# Side-chain substitutions in a nanobody against a Penicillium AA1-like protein

The target, an AA1-like domain-containing protein from Penicillium (possibly just one domain of it): MQLTSFIPVLLSTLSLTTAAPQGAPSVYKSNDLEIQGSPGGVAWRFDISAPSSENSPAFSTHCQGTSTNMTLCADKNITAQVRPLSDPHYNIWVQHHWAKWDGKYRQDFWQSGDVNVTKSTHHFQIKPNSFYGVA

The starting binder, a 117-residue nanobody: EVQLVESGGGLVQTGGSLRLSCTASGSISNMIFMGWYRQVPGTQYELVAGILQFGQKIYEDSVKGRFTISRDNAKNTLYLQMNSLKPEDTGMYYCAGLRQRGGDSSWGQGTQVTVSS

In silico complex, binder last:
Amino acid sequence: MQLTSFIPVLLSTLSLTTAAPQGAPSVYKSNDLEIQGSPGGVAWRFDISAPSSENSPAFSTHCQGTSTNMTLCADKNITAQVRPLSDPHYNIWVQHHWAKWDGKYRQDFWQSGDVNVTKSTHHFQIKPNSFYGVA
Amino acid sequence: EVQLVESGGGLVQTGGSLRLSCTASGSISNMIFMGWYRQVPGTQYELVAGILQFGQKIYEDSVKGRFTISRDNAKNTLYLQMNSLKPEDTGMYYCAGLRQRGGDSSWGQGTQVTVSS
């Protein structure tokens, strides 16, 4: 049996809902992850990309930081956070923001996901699992 | 759950100014988005001004240069300074916020702004 299409999310005022997107979301992919922990903190870097999907634009950007705080990537629509778990494990979270104008009405969208990795991981994928918007 | 309460609305003449305040019951420092929306009853809400997590500001074209959004994390308060008000700025103004990483949202009860000719 074919799955029926999801009903489009009606963006009333501040109806901030996590709704399944129409169609499969694009997977975020990175092939060059480097993480280094130290007494002074964590240093991390990776390139990351996703193709466009029905509901989200494509992106390709470089992300890096020296803290566990949320950090803007080179593309300011992309935010990353690398958080330590128990050694040698880390969580990588990535968020994609984009906006649309329909006349004087603006919609903003955020899609995000995360994955657990280790210090020796260089390739990872994130399947987005959260989607929300503001209109 | 953060509760948002707007204040500062009222009646003003064309060309006047108002400052709206939106006070949160908890920390706003982890909001990925906060904004002011306005509505004339029976219409869709329109974003008037917004502020993103890292301080980027968004303005609807008709208010650029006249309105200024700002945020004071120490006071858990979002502001909208409205100058050079016009009758078309009349409406109910709502404060909204979206928390990071969970999508929890908050929406105030609104404050009325009326701009007379």
């Amino acid at each position: 049996m074919q799955l029926t299409s999801f009903i489009p999310v009606l963006l009333s005022t501040l109806s901030l809902t996590t709704a399944a997107p129409q169609g499969a979301p694009s997977v975020y992919k990175s092939n060059d992850l480097e993480i280094q922990g130290s007494p002074g903190g964590v240093a991390w870097r990776f390139d990351i990309s996703a193709p466009s999907s029905e509901n989200s634009p494509a992106f390709s950007t470089h992300c890096q930081g020296t803290s566990t705080n949320m950090t803007l990537c080179a593309d300011k629509n992309i935010t990353a956070q690398v958080r330590p778990l128990s050694d040698p494990h880390y969580n990588i979270w990535v968020q994609h923001h984009w906006a649309k104008w329909d006349g004087k009405y603006r919609q903003d969208f955020w899609q995000s996901g995360d994955v657990n990795v280790t210090k020796s991981t260089h390739h990872f994928q994130i399947k987005p699992n959260s989607f929300y918007g503001v209109a | 759950e953060v509760q948002l309460v707007e204040s500062g609305g009222g009646l003003v003449q064309t060309g006047g100014s108002l400052r709206l305040s939106c006070t949160a019951s908890g920390s706003i420092s982890n909001m990925i988005f906060m904004g002011w929306y306005r509505q004339v009853p029976g219409t869709q809400y329109e974003l008037v001004a917004g502020i993103l997590q890292f301080g980027q500001k968004i303005y609807e074209d008709s208010v650029k240069g006249r309105f200024t959004i700002s945020r004071d994390n120490a006071k858990n308060t979002l502001y909208l300074q409205m100058n050079s008000l016009k009758p078309e700025d009349t409406g109910m103004y709502y404060c909204a916020g979206l928390r990071q990483r969970g999508g929890d949202s908050s929406w105030g009860q609104g404050t009325q702004v009326t701009v007379s000719s």

The site centred on target strands bearing Trp93, His97, Arg106, Trp110 and Val134, flanked by a loop running from Met70 to Leu72. The nanobody's three variable loops, CDR1 to CDR3, met this surface, while its framework also reached the target's Lys104, Tyr105 and N-terminal segment.

All structures and binding effects here were computed, and none was measured experimentally. Residues are numbered sequentially along each chain, without an antibody numbering scheme. Each variant was made from, and compared with, the best design up to that point, called the baseline.

## 1. Serine 105 to arginine

This CDR3 substitution gave a large predicted loss. The binder's Ser105 had rested against the target's Leu16, and with arginine the complex had no reliable pose. A long, charged side chain may have fitted poorly beside that leucine in this design.

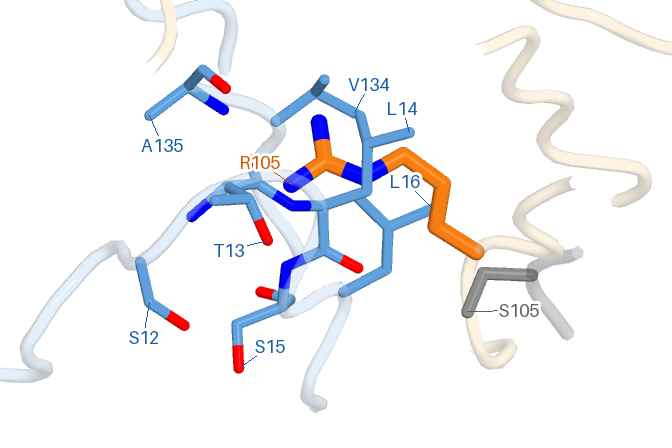
Serine 105 to arginine, overlaid on the earlier pose near the target's Leu14, Leu16 and Val134, with the old side chain gray, the new one orange and target residues blue. Dashes in these pictures mark polar contacts in a single prediction; a bond that most other predictions lack is treated as absent in the text.

## 2. Leucine 52 to threonine

With threonine at this CDR2 position, the modelled interaction became much weaker. The binder's Leu52 had lain against the target's His97, but the variant could not be placed with confidence. Threonine is shorter and more polar, so it plausibly covered the histidine ring less well.

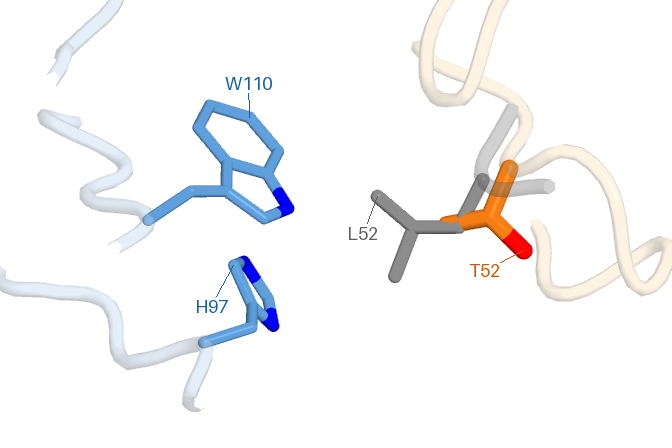
Leucine 52 to threonine, overlaid on the earlier pose beside the target's His97 and Trp110.

## 3. Arginine 101 to tyrosine

Tyrosine here in CDR3 was predicted to be highly damaging. The binder's Arg101 had touched the target's Met70 and Trp93 and hydrogen-bonded to its Gln81, while sitting close to the like charge of its Arg83. Tyrosine removed that charge, yet no dependable pose emerged. A rigid ring may not have fitted where a flexible chain had.

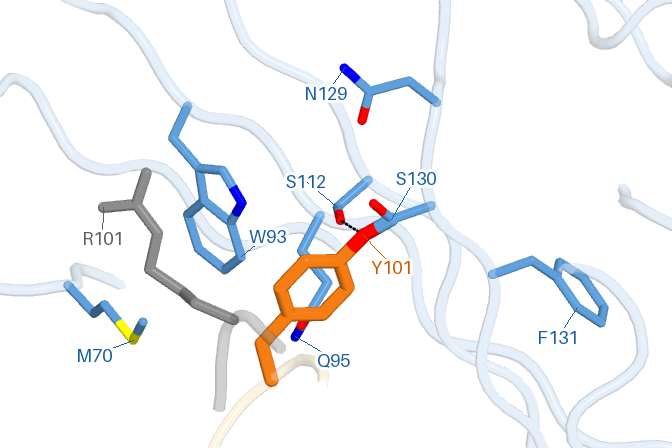
Arginine 101 to tyrosine, with the target's Met70, Trp93 and Gln95.

## 4. Phenylalanine 33 to methionine and arginine 101 to serine

Together these substitutions produced a predicted gain. In CDR1, Phe33 had contacted the target's Trp110 and Val134; methionine kept Trp110 and met Asp108 in place of Val134. In CDR3, Ser101 made no lasting contact, giving up arginine's interactions along with its proximity to the target's Arg83.

Methionine's flexibility may have improved the fit, or serine may have relieved repulsion without tyrosine's bulk. Neither substitution was tested alone, so the credit could not be assigned. Both entered the baseline.

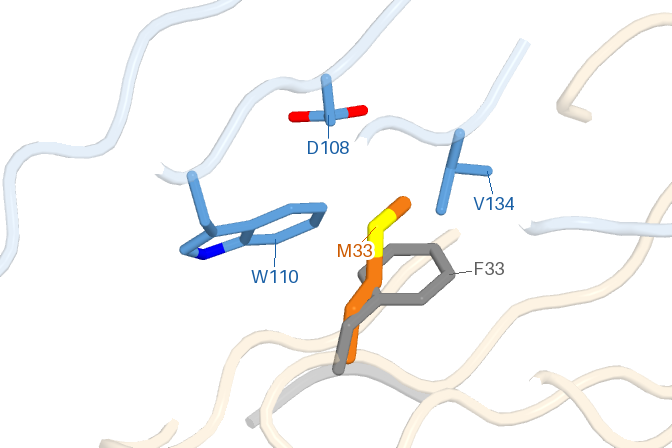
Phenylalanine 33 to methionine, with the target's Asp108, Trp110 and Val134.

## 5. Isoleucine 58 to valine and serine 105 to valine

This variant was far inferior by the score. In the new baseline, Ile58 of CDR2 lay against the target's Trp101 and Arg106, while the binder's Ser105 touched the target's Leu16 and hydrogen-bonded to its backbone. Valine shortened the first side chain and removed the hydroxyl from the second. Either could have cost the complex its well-defined pose.

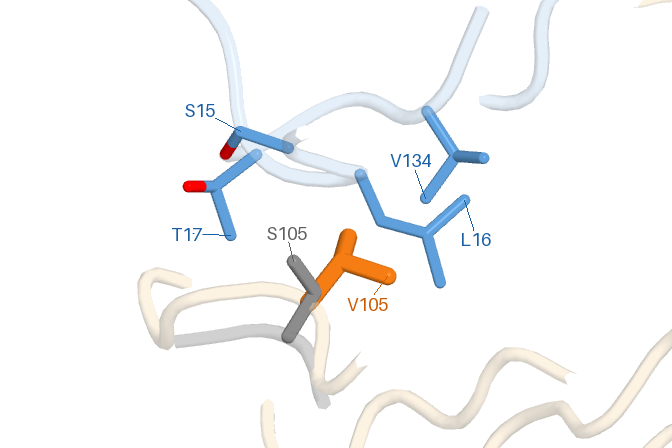
Serine 105 to valine, overlaid on the earlier pose near the target's Ser15, Leu16 and Thr17.

## 6. Isoleucine 32 to glutamine

Glutamine at this CDR1 position strengthened the modelled interaction. The binder's Ile32 had nestled against the target's Trp110 and Tyr132. Glutamine preserved both contacts and added hydrogen bonds to the target's Gln95 and Tyr132.

The likely explanation was that its methylene groups could still cover the aromatic rings, while its amide reached polar partners that isoleucine could not use. Gln32 was carried forward alongside Met33 and Ser101.

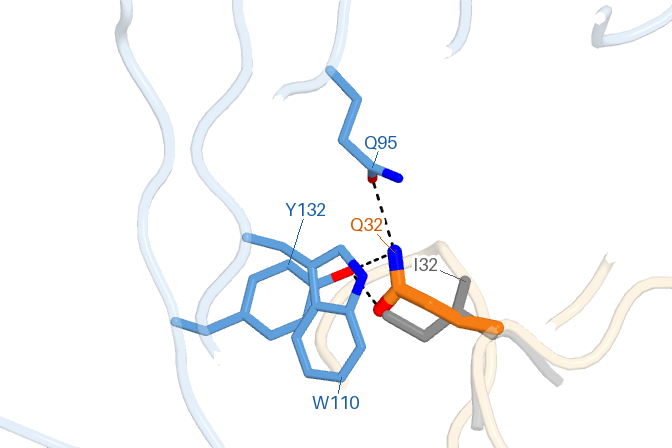
Isoleucine 32 to glutamine, with the target's Gln95, Trp110 and Tyr132.

## 7. Phenylalanine 54 to tryptophan

The tryptophan variant was expected to be a much weaker binder. Phe54, in CDR2, had fitted against the target's Met70, Thr71, Leu72 and Thr79, a patch well suited to a nonpolar ring. With tryptophan, the binding arrangement became uncertain, suggesting that the larger ring system exceeded the available space.

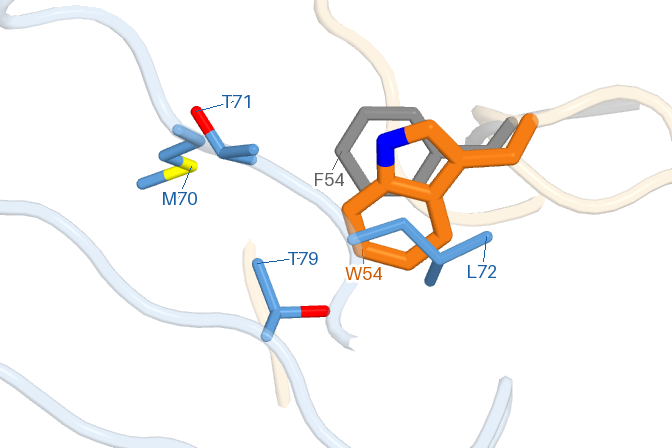
Phenylalanine 54 to tryptophan, overlaid on the earlier pose against the target's Met70, Thr71, Leu72 and Thr79.

## 8. Isoleucine 58 to asparagine

A large predicted loss followed this substitution. The binder's Ile58 had leaned on the target's Arg106, and the asparagine variant found no convincing pose. Arginine has a hydrocarbon stem beneath its charged tip, and a nonpolar neighbour can shelter that stem. A short amide was probably a poor replacement in that role.

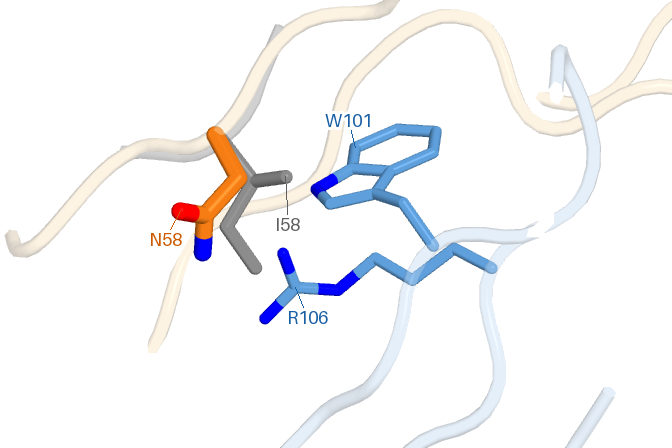
Isoleucine 58 to asparagine, overlaid on the earlier pose near the target's Trp101 and Arg106.

## 9. Glutamine 32 to isoleucine and glutamine 100 to proline

This pair was predicted to be severely damaging. Restoring Ile32 kept the packing on the target's Trp110 and Tyr132 but removed the hydrogen bonds to its Gln95 and Tyr132. In CDR3, Gln100 had touched the target's Met70; Pro100 instead made a backbone hydrogen bond to the target's Tyr132, and the binder shifted.

Variant 6 had already favored glutamine at 32, so the reversal probably explained some of the loss. Proline's own effect was not isolated.

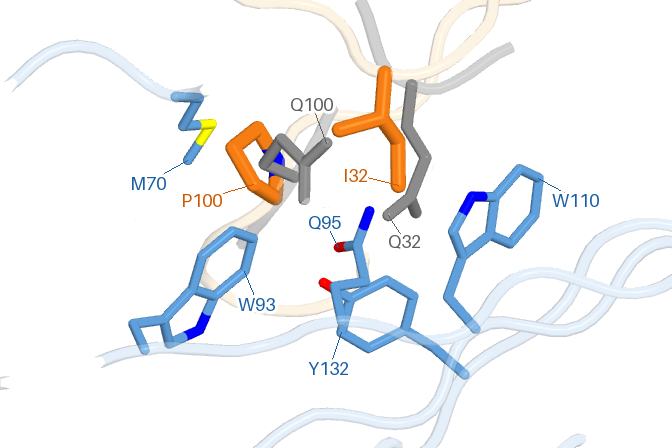
Glutamine 32 to isoleucine and glutamine 100 to proline, with the target's Met70, Gln95, Trp110 and Tyr132.

## 10. Phenylalanine 54 to leucine

Leucine weakened the modelled interaction. It retained phenylalanine's contacts with the target's Met70, Thr71 and Leu72 but no longer reached Thr79. Nearby, the binder's Gln56 gained a contact with the target's Leu72, while its Gln100 lost the one with Met70. Being nonpolar was apparently not enough at 54; the reach and flat shape of the ring seemed to matter too.

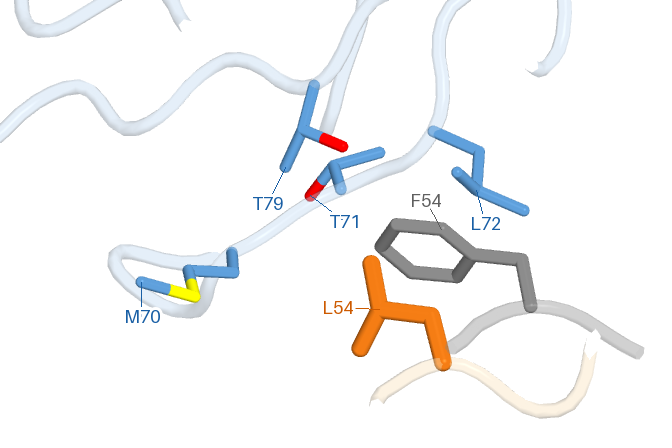
Phenylalanine 54 to leucine, with the target's Met70, Thr71, Leu72 and Thr79.

## 11. Phenylalanine 54 to leucine and glycine 102 to phenylalanine

The combination came out far inferior by the score. Leu54 held only Met70 and Leu72 of the target patch. In CDR3, Gly102 had grazed the target's Tyr132, whereas Phe102 met its Leu16 in a shifted pose. The binder's Gln56 again picked up the target's Leu72, but Gln32 lost its hydrogen bond to Tyr132 and Gln100 left Met70.

Because the loss exceeded that from Leu54 alone, Phe102 probably added to it, perhaps by altering the loop's shape.

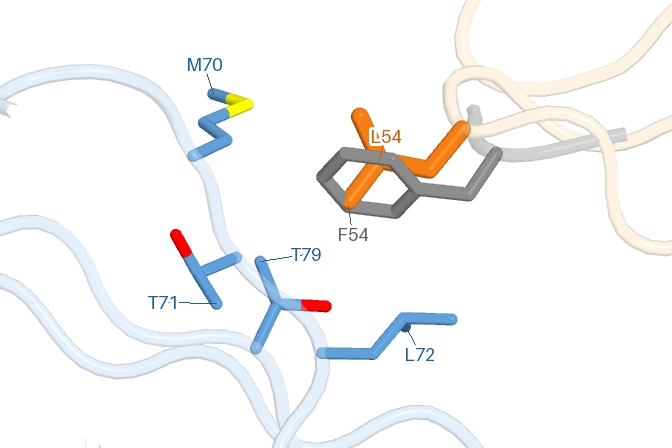
Phenylalanine 54 to leucine in the variant also carrying Phe102, with the target's Met70, Thr71, Leu72 and Thr79.

## 12. Isoleucine 58 to proline

With proline at 58, the nanobody was expected to bind much more weakly. No trustworthy pose remained to show what replaced isoleucine's contact with the target's Arg106. Proline has less reach, restricts the backbone and lacks an amide hydrogen, so it may have disturbed both the packing and the local fold.

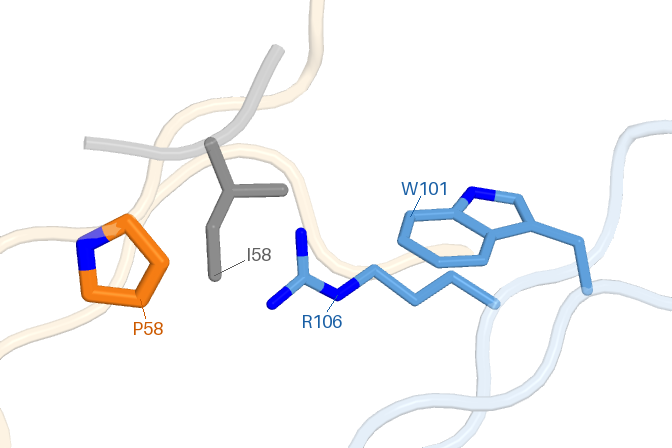
Isoleucine 58 to proline, with the target's Trp101 and Arg106.

## 13. Glutamine 53 to asparagine

Shortening this CDR2 side chain by one methylene gave a predicted loss. The binder's Gln53 had only brushed the target's Met70. Asn53 had no persistent contact, and the pose moved. The loss of so faint a contact did not by itself explain the result.

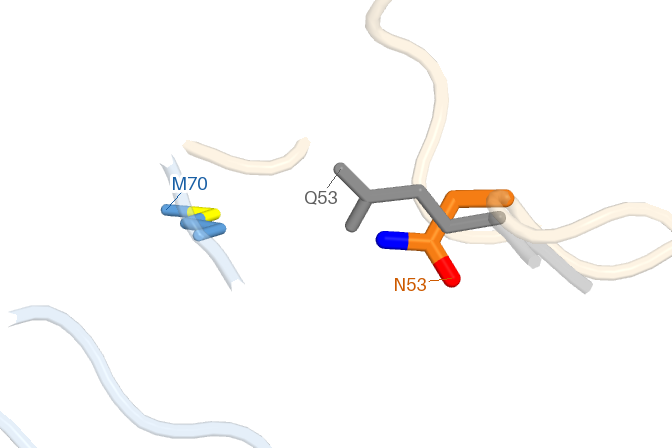
Glutamine 53 to asparagine, beside the target's Met70.

## 14. Leucine 52 to phenylalanine

Phenylalanine here was predicted to be very damaging. Where the binder's Leu52 had fitted against the target's His97, the larger ring left the complex without a settled arrangement. Since the smaller threonine had also fared badly, this position appeared to need leucine's particular size and shape.

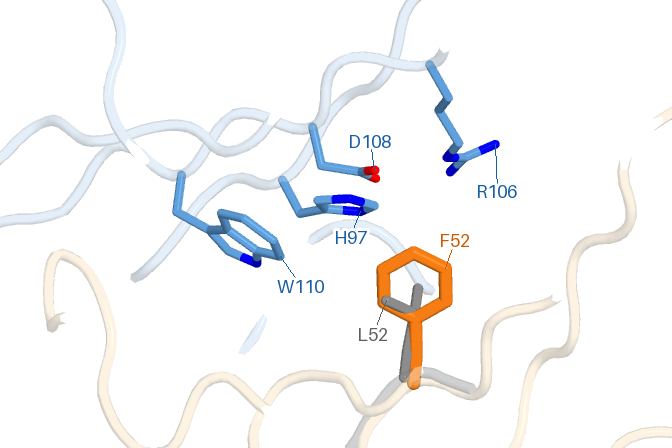
Leucine 52 to phenylalanine, overlaid on the earlier pose near the target's His97, Arg106, Asp108 and Trp110.

## 15. Phenylalanine 54 to leucine and glycine 102 to proline

The modelled interaction grew much weaker with this pair. As in variant 10, Leu54 kept the target's Met70, Thr71 and Leu72 but missed Thr79, while the binder's Gln56 gained Leu72 and its Gln100 lost Met70. Pro102 gave up glycine's light touch on the target's Tyr132.

These contacts hardly accounted for a loss greater than that from Leu54 alone. CDR3 may have needed a backbone shape that glycine allowed and proline did not.

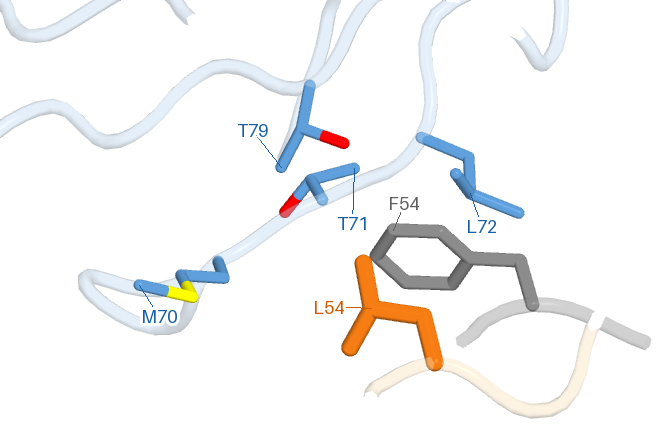
Phenylalanine 54 to leucine in the variant also carrying Pro102, with the target's Met70, Thr71, Leu72 and Thr79.

## 16. Glycine 102 to tryptophan

This variant was inferior by the score. Despite its size, the binder's Trp102 only skimmed the target's Tyr132, as glycine had, and the pose shifted. The added bulk brought no real packing. Along with variants 11 and 15, this suggested that glycine was useful for its compactness or backbone freedom.

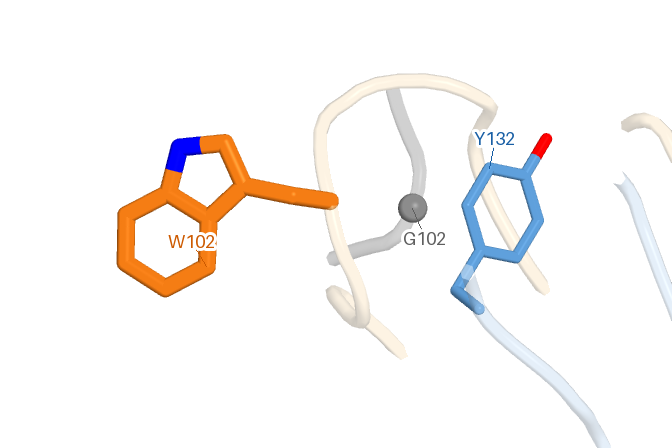
Glycine 102 to tryptophan, beside the target's Tyr132.

## 17. Phenylalanine 54 to tyrosine and isoleucine 58 to glutamate

These CDR2 substitutions brought a large predicted loss and an unresolved pose. Tyrosine added a hydroxyl to the ring that had faced the target's Met70, Thr71, Leu72 and Thr79. Glutamate replaced the nonpolar contact with the target's Arg106 and might in principle have formed a salt bridge, but no benefit was evident. Either substitution, or both, could have been responsible.

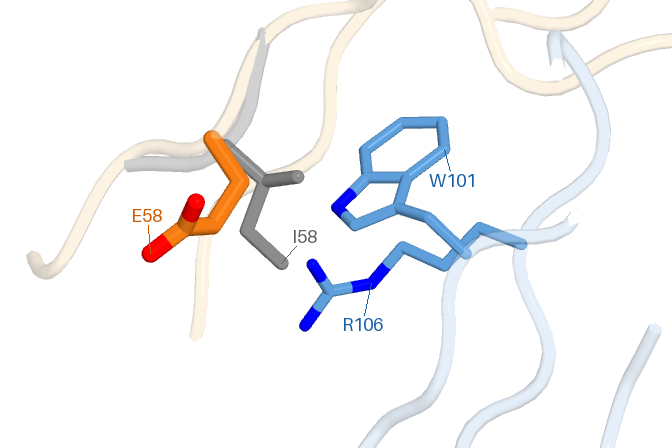
Isoleucine 58 to glutamate, overlaid on the earlier pose near the target's Trp101 and Arg106.

## 18. Serine 105 to arginine

On the baseline carrying Gln32, Met33 and Ser101, arginine was predicted to be advantageous. The binder's Ser105 by then had no consistent target contact. Arg105 lay against the target's Val134 and hydrogen-bonded to the backbone of its Ala135, plausibly using its long stem for packing and its tip as a donor. It was kept.

The same substitution had given a large predicted loss in variant 1, so its effect depended on the surrounding sequence. Removing Arg101 from the same loop may have helped, but that was not separated from the changes at 32 and 33.

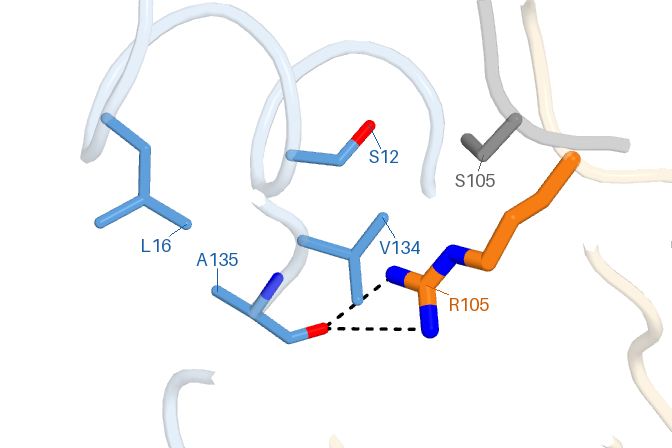
Serine 105 to arginine, with the target's Ser12, Leu16, Val134 and Ala135.

## The best design and what the target favors

Variant 18, carrying Gln32, Met33, Ser101 and Arg105, was the best overall. It had a confidently modelled interface and was far superior to the starting nanobody by the score.

Its sequence: EVQLVESGGGLVQTGGSLRLSCTASGSISNMQMMGWYRQVPGTQYELVAGILQFGQKIYEDSVKGRFTISRDNAKNTLYLQMNSLKPEDTGMYYCAGLRQSGGDRSWGQGTQVTVSS

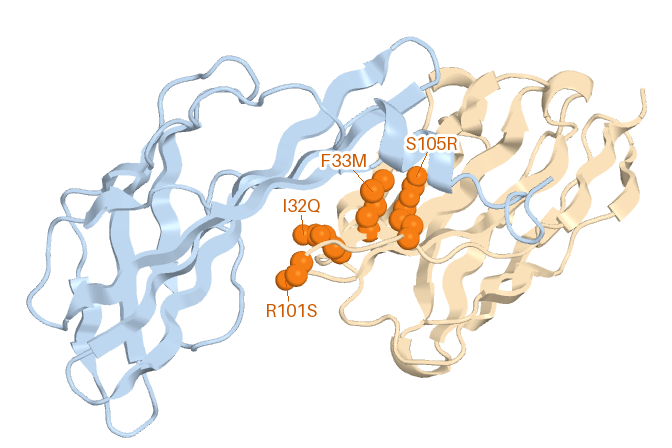
The whole final complex, with the target pale blue, the binder pale orange and side chains that differ from the start shown as orange spheres.

The predictions favored covering the target's Trp110 and Tyr132 while satisfying nearby polar groups. The binder's Gln32 did both, hydrogen-bonding to Gln95 and Tyr132, and its Met33 and Leu98 added nonpolar packing on Trp110. Met33 was supported only in combination with a small serine at 101. In that setting, the long Arg105 was favored for reaching the target's Val134 and Ala135 backbone.

In CDR2, the predictions favored closely fitted nonpolar side chains: Leu52 on the target's His97, Phe54 on its Met70, Leu72 and Thr79, and Ile58 on its Arg106. The binder's framework Gln44, Glu46, Leu47 and Glu60 also met the target between Trp101 and Arg106, although their preferences went untested.

The predictions argued against shrinking or enlarging the binder's residues 52 and 54, shortening Gln53, putting asparagine or proline at 58, placing tyrosine at 101, or replacing Gly102 with a bulky or rigid residue.